Side-chain substitutions in a nanobody against a Bacillaceae protein

The target is a dinitrogenase iron-molybdenum cofactor biosynthesis domain-containing protein from Bacillaceae.

Target sequence: MIIAMVLGEKETIVPIIEGKVIRLYDVKSGDVQDFENPALKVDTGKRGAVIKWLNERGVHILCSPPSMLCELSYETAKQANFRYYRVQKNTPFFSVKQELASNQLELTEALPKNEIEPSLIPKVSK

Starting nanobody, numbered sequentially along the chain: QWQLVESGGGLVQAGGSLRLSCTASGFTFSKPIMGWYRQTAGNEREWVAAIQIHDRTAYADSVKGRFTISRDNAKNTVYLQMNSLKPEDTAVYYCAAVALSPSNLFEYEVYWGQGTPVTVSS

This is the structural model for those sequences.
């Protein structure tokens, strides 16, 4: 089971747009692989770009603080059958490992509406 | 393929009300985010209101408390109830939608209606 997350300073779990590193954590082996966050390489659709990048790698479990996904990227993730471990923003990765090992995190198919960021509608006219 | 059809515009006296409708068609699998913009001659389009996939709403300061956006998800239709209308609300009102591309679920597209004129007379 591989869980994806975005990391901020000191390996804390942050929303997609706030971190430079995406981590793939293999729960069974304990191995981690770190990559540059794909959101850094695009100007628009940052959250969707990460969902696409994960789907291409067969990773469909996301460690999700509030504001991890917006309305559009959450819809994309649902179409790709993503599931979530919900955490607080700035939770240390070490704490996530302990909570997983002690079954204190529940795997869910849905995120609360108040944790989903509004998506921007373009303000530029054609 | 993707089409937005606005209706409900017209002439109304100041203090009056109008309800605009916008129906999105051609969306096969996802709910769009929808919103309203307005434009006066010689100016850029101005954002008015938006409704998210989960029905959260937002409004421009100039219309808060007077306009209400709502949606019937079963019909892919968004409404703009405009109350206490002022001459300054005179504009062409455009519906906009953002939805996932039918050919690529990891990309989204923006669609615009052709507009419905609203005139508020003093």
């Amino acid at each position: 089971m591989i869980i994806a997350m975005v990391l901020g300073e000191k390996e804390t779990i942050v929303p997609i747009i706030e971190g430079k590193v995406i981590r793939l954590y293999d729960v069974k082996s304990g191995d981690v692989q770190d990559f540059e966050n794909p959101a850094l390489k695009v100007d628009t659709g940052k959250r969707g770009a990460v969902i696409k990048w994960l789907n291409e790698r067969g990773v469909h479990i996301l460690c999700s603080p509030p504001s991890m996904l917006c309305e559009l990227s959450y819809e994309t993730a649902k179409q790709a059958n993503f599931r979530y471990y919900r955490v607080q923003k700035n939770t240390p990765f070490f704490s996530v490992k302990q909570e997983l090992a002690s079954n204190q995190l529940e795997l869910t198919e849905a995120l609360p509406k108040n944790e989903i960021e509004p998506s921007l509608i373009p303000k530029v006219s054609k | 393929q993707w089409q937005l059809v606005e209706s409900g515009g017209g002439l109304v006296q100041a203090g009056g009300s109008l309800r605009l409708s916008c129906t999105a068609s051609g969306f096969t699998f996802s709910k769009p985010i929808m919103g309203w913009y307005r434009q006066t001659a010689g100016n850029e389009r101005e954002w008015v209101a938006a409704i998210q996939i989960h029905d959260r709403t937002a409004y421009a300061d100039s219309v808060k408390g007077r306009f209400t956006i709502s949606r019937d998800n079963a019909k892919n239709t968004v409404y703009l109830q405009m109350n206490s209308l002022k001459p300054e609300d005179t504009a062409v009102y455009y519906c906009a939608a953002v939805a996932l591309s039918p050919s690529n679920l990891f990309e989204y597209e923006v669609y615009w209606g052709q507009g419905t004129p609203v005139t508020v007379s003093s």

Every structure and ranking described here is a model's prediction rather than an experimental finding.

The first candidate, Phe106→Trp/Tyr108→Gln in the nanobody's CDR3, ranks about level with the start, which remains the working design. Neither is placed reliably on the target, so contacts cannot explain the tie.

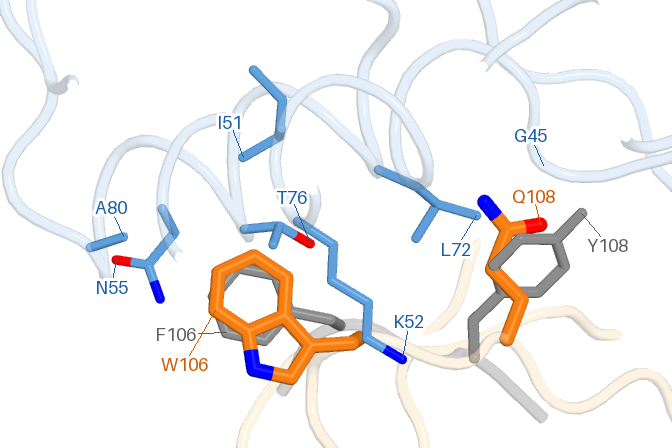
Phe106→Trp/Tyr108→Gln, with old side chains in gray, new ones in orange and target residues, including Ile51, Lys52 and Leu72, in blue. Here and below, any dashes link polar atoms that lie close in one sampled model; the text goes by what most predictions agree on, which may be fewer bonds.

Ile33→Tyr in CDR1 ranks lower. A branched aliphatic side chain gives way to a larger aromatic one, but with the binding geometry still uncertain, the cause of the drop is unknown.

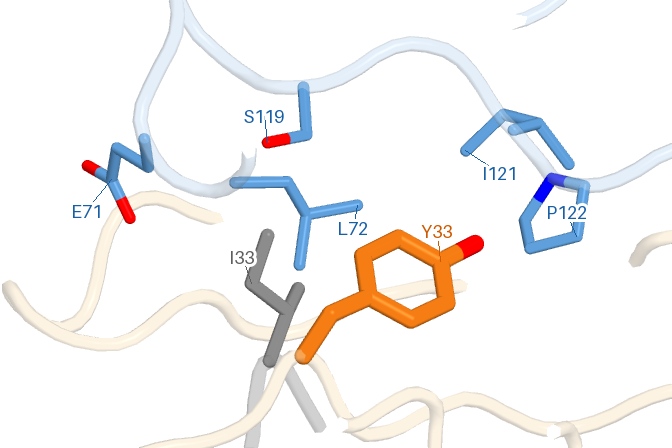
Ile33→Tyr with target Leu72, Ile121 and Pro122.

Pairing CDR2 and CDR3 substitutions in Ile53→Ser/Val110→Leu also lowers the rank. There is no dependable pose to interpret, and either change could be responsible.

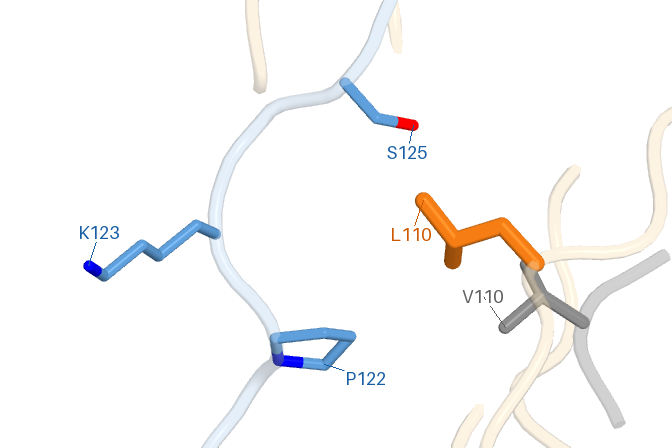
Val110→Leu near target Pro122, Lys123 and Ser125, with the old binder laid onto the new pose.

With Arg56→Lys in CDR2, the candidate ranks lower. Lysine keeps the positive charge with less capacity for hydrogen bonding, though the pose is too uncertain to show whether that matters.

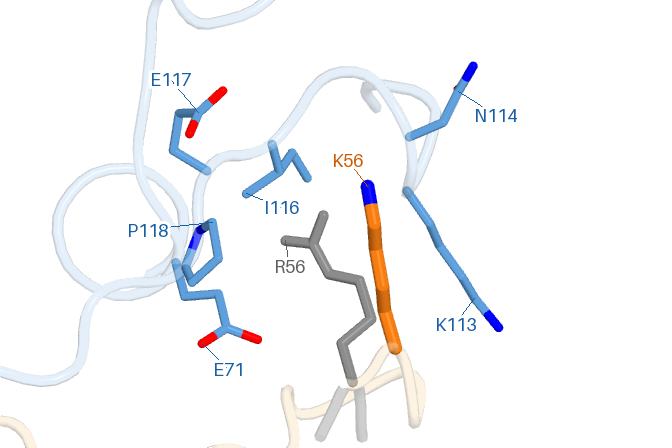
Arg56→Lys with target Glu71, Ile116 and Pro118.

Tyr108→Val in CDR3 ranks higher and becomes the working design. The nanobody now adopts a well-defined pose, with Val108 against target Leu72. A compact hydrophobic side chain plausibly suits that leucine better than a bulky tyrosine. Polar glutamine brought no such gain, although it was tested only alongside another substitution.

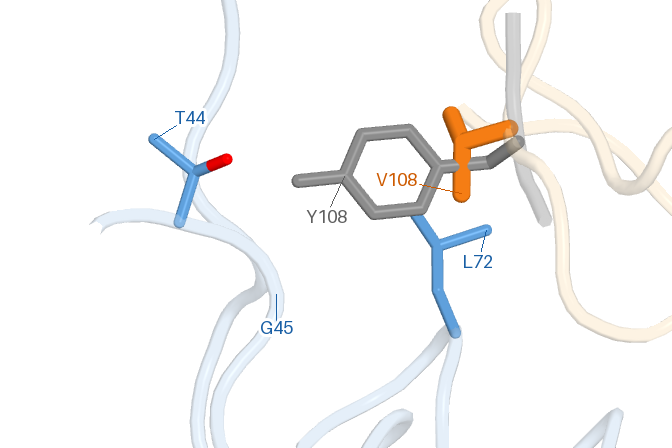
Tyr108→Val with target Thr44, Gly45 and Leu72.

Gln52→Asn in CDR2 ranks far lower than this new working design. The glutamine rests against target Glu71 and Pro118 and hydrogen-bonds to the backbone of Ser119, whereas the asparagine candidate cannot be placed with confidence. One methylene shorter, its amide probably fails to reach that backbone.

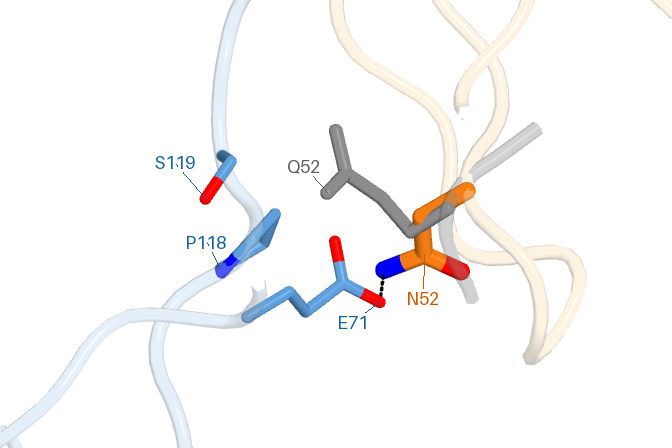
Gln52→Asn with target Glu71, Pro118 and Ser119.

Leu100→Lys in CDR3 likewise ranks far lower. Leucine lies against Glu75 and Thr76 on a target helix, and with lysine the pose becomes uncertain. Despite the nearby glutamate, this site appears to favor nonpolar packing over a flexible, charged side chain.

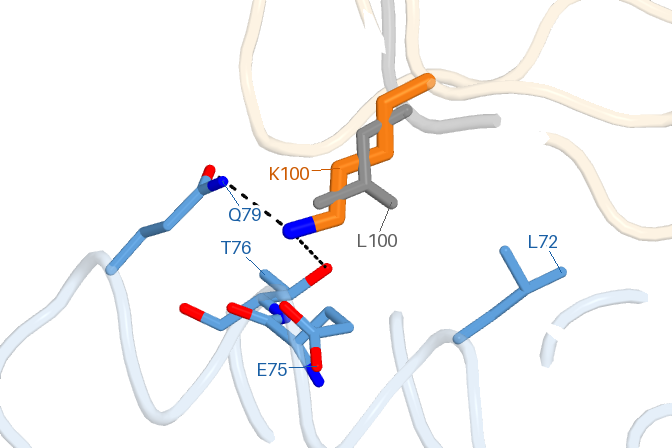
Leu100→Lys with target Leu72, Glu75, Thr76 and Gln79.

The candidate carrying His54→Phe in CDR2 ranks far higher and is carried forward. Phenylalanine gives up histidine's side-chain hydrogen bond to target Glu71, but keeps the backbone bond and the packing against Glu71, Tyr74 and Lys113, and also reaches Ile116. Nearby, contact with target Glu75 passes from nanobody Ile53 to Ser30. The likely benefit is a more hydrophobic ring that better matches the tyrosine, the isoleucine and the lysine's aliphatic stem.

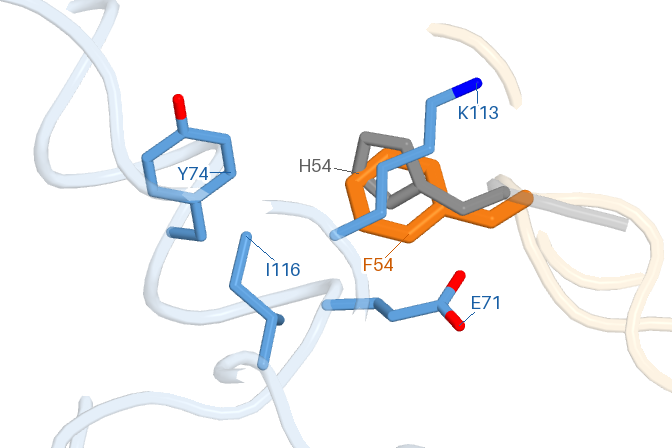
His54→Phe with target Glu71, Tyr74, Lys113 and Ile116.

Ala99→Gly in CDR3 leaves the rank essentially unchanged, and alanine stays. Alanine has no persistent target contact and glycine only grazes target Leu72, so the methyl group seems to matter little.

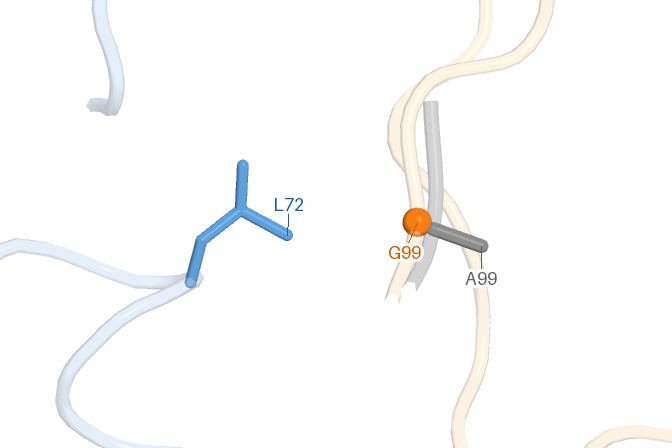
Ala99→Gly with target Leu72.

Ile53→Leu in CDR2 ranks lower. Both isomers touch target Glu71 and hydrogen-bond to it through their backbone, but nanobody Leu105 loses its packing against target Thr76. Moving the side-chain branch may shift how the loops sit, though the local contacts do not explain the drop.

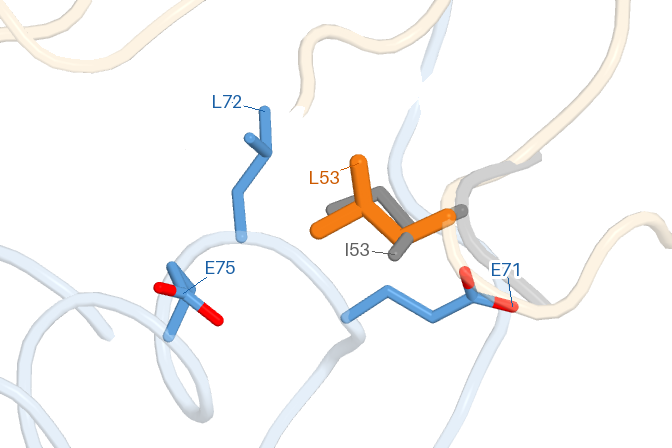
Ile53→Leu with target Glu71, Leu72 and Glu75.

A lower rank also follows Ser30→Arg/Ile53→Met, in CDR1 and CDR2. Methionine retains the interactions with target Glu71 and extends to Leu72 and Glu75, while arginine loses serine's contact with Glu75 and finds no stable partner. Neither substitution can be blamed alone, but methionine's wider reach is not enough to improve the pair.

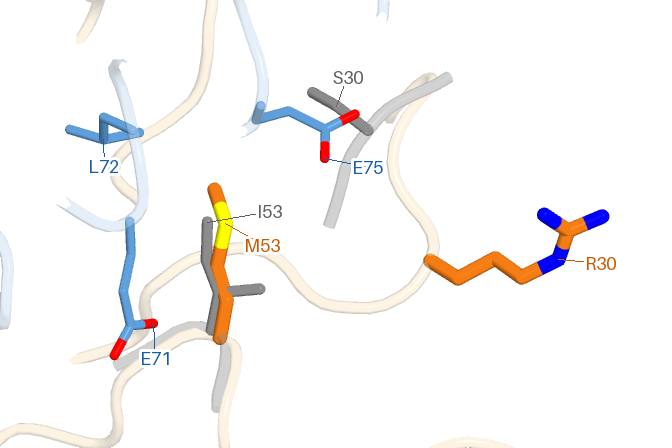
Ser30→Arg/Ile53→Met with target Glu71, Leu72 and Glu75.

Phe54→Trp ranks lower, so phenylalanine remains in CDR2. Tryptophan meets the same target residues, Glu71, Tyr74, Lys113 and Ile116, and preserves the backbone hydrogen bond, while nanobody Leu100 loses touch with target Thr76. The larger ring gains no new partner and may nudge the rest of the interface out of place.

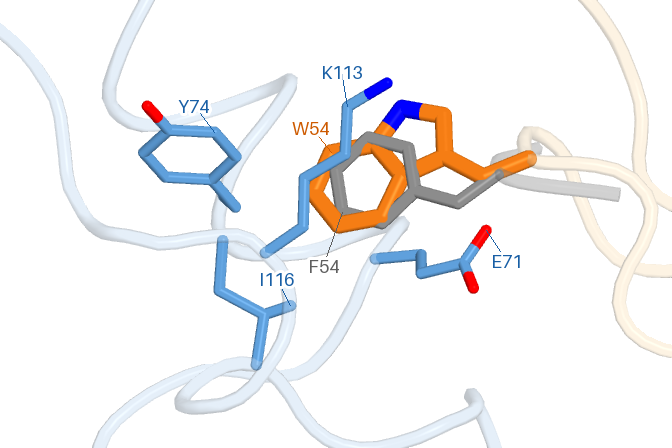
Phe54→Trp with target Glu71, Tyr74, Lys113 and Ile116.

Pro32→Leu/Val98→Leu, in CDR1 and CDR3, ranks higher, and both substitutions join the working design. Position 32 has no lasting target contact before or after. Val98 only brushes target Leu72, and Leu98 extends that light touch to Leu120, Ile121 and Pro122. Elsewhere, nanobody Lys31 takes over from Ser30 against target Glu75 and forms a salt bridge with it, Leu100 gains target Leu72, and Ile33 loses target Ile121. The benefit may therefore come indirectly, from reshaped loops, and cannot be assigned to either substitution alone.

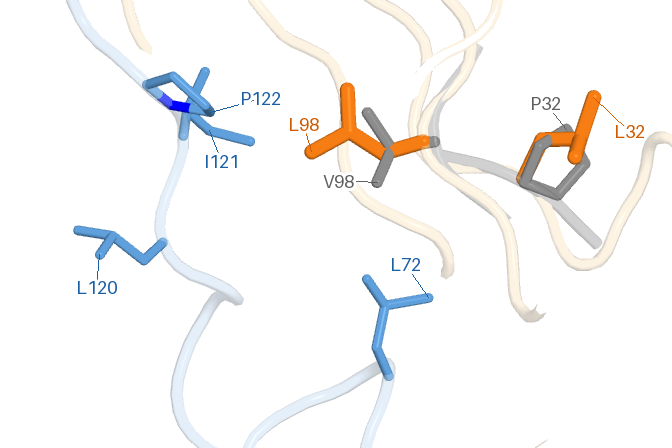
Pro32→Leu/Val98→Leu with target Leu72, Leu120, Ile121 and Pro122.

Ile33→Trp in CDR1 ranks far lower. Isoleucine sits against target Leu72, whereas tryptophan lies against Ile121 and Pro122 in the target's terminal loop. New packing appears at target Ser119 and Val124, but framework residues Arg45 and Trp47 lose their backbone hydrogen bonds with target Ser125 and Lys123. The bulky ring seems to disturb the loop's pairing with the framework.

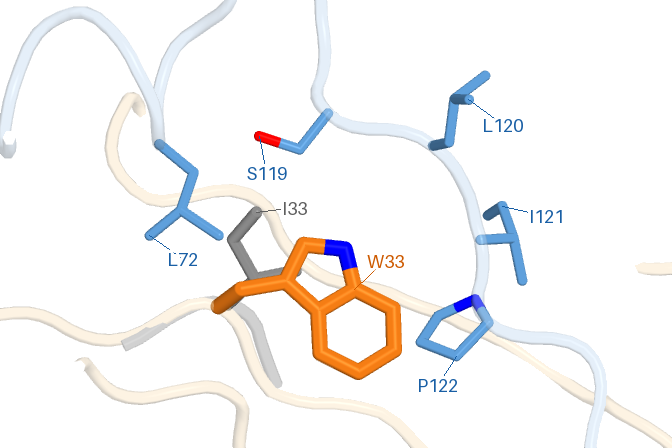
Ile33→Trp with target Leu72, Ile121 and Pro122.

Ala50→Val in CDR2 ranks about the same and is not kept. Either side chain contacts target Ile121, and with valine nanobody Leu98 settles against that residue too. There appears to be room for the added bulk but little reward for it.

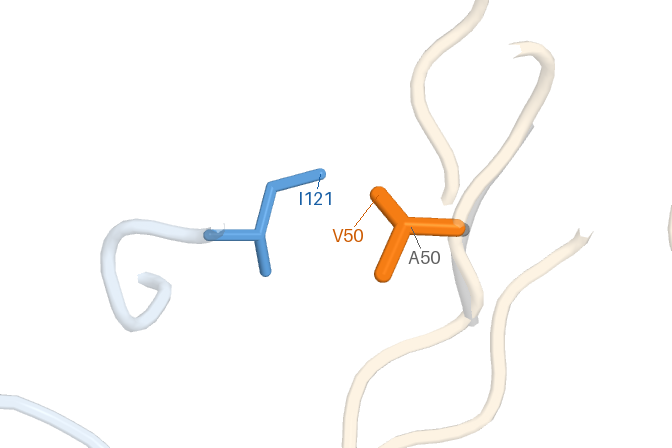
Ala50→Val with target Ile121.

With Phe54→Arg in CDR2, the design ranks lower. Arginine keeps the ring's packing partners and forms salt bridges with target Glu71 and Glu75, but brings its positive charge close to target Lys78. Meanwhile nanobody Lys31 loses its salt bridge to Glu75, and nanobody Ile53 its backbone hydrogen bond to Glu71. The new charge pairs probably displace useful interactions while adding some repulsion.

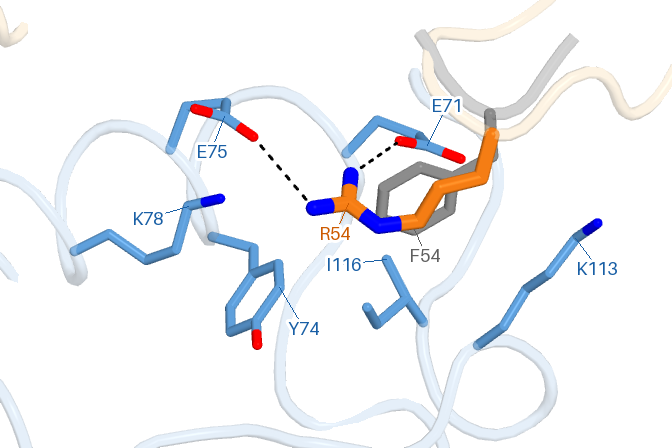
Phe54→Arg with target Glu71, Tyr74, Glu75 and Lys78.

Ile33→Phe in CDR1 ranks far lower. Like tryptophan, phenylalanine leaves target Leu72 for Ile121 and Pro122. This time the other losses fall in CDR3, where Leu100 parts from target Leu72 and Thr76, and Leu105 loses its backbone hydrogen bond to Thr76. Together with the tyrosine and tryptophan results, this suggests that an aromatic ring is too bulky here.

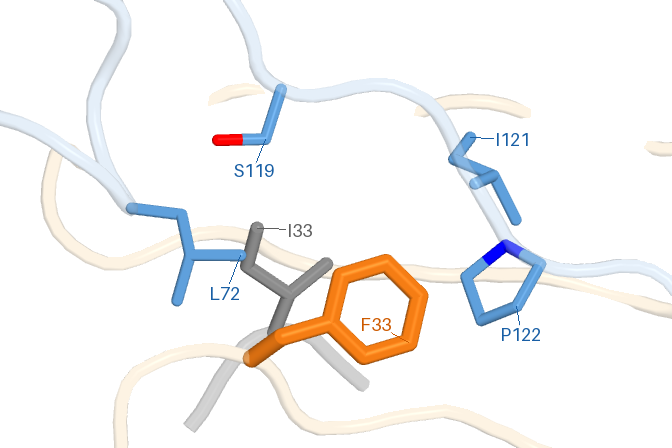
Ile33→Phe with target Leu72, Ser119, Ile121 and Pro122.

The best design overall carries Pro32→Leu/His54→Phe/Val98→Leu/Tyr108→Val. It ranks far higher than the start and has a confidently predicted interface.

Final sequence: QWQLVESGGGLVQAGGSLRLSCTASGFTFSKLIMGWYRQTAGNEREWVAAIQIFDRTAYADSVKGRFTISRDNAKNTVYLQMNSLKPEDTAVYYCAALALSPSNLFEVEVYWGQGTPVTVSS

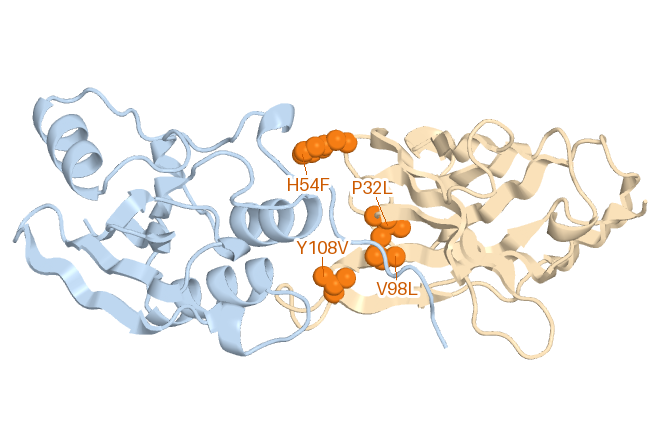
The whole final complex, with the target in pale blue, the nanobody in pale orange and side chains that differ from the start as orange spheres.

The predictions favor a binder that covers the target's helical surface from Glu71 to Thr76 while holding its terminal loop. Around target Leu72 they favor aliphatic side chains, supplied by nanobody Ile33, Leu100 and Val108, with the Leu32 and Leu98 pair in apparent support. At nanobody position 54, phenylalanine suits the patch formed by target Tyr74, Lys113 and Ile116 better than histidine, tryptophan or arginine, and isoleucine is the preferred neighbor at 53. In CDR3, Leu105 and Phe106 cover target Thr76, with the ring also reaching Ile51, Lys52 and Asn55.

The favored polar contacts seem to depend on reach and placement. Nanobody Gln52 bonds to the backbone of target Ser119, while Arg56 and Lys31 form salt bridges with target Glu71 and Glu75, respectively. Framework residues Tyr37, Arg45 and Trp47 hydrogen-bond to the backbone of the terminal loop.

The predictions argue against an aromatic ring at nanobody position 33, a shorter amide at 52, lysine at 56 or 100, and extra bulk or positive charge at 54. Judge each new contact by what happens across the whole interface, since a local gain can come with a loss elsewhere.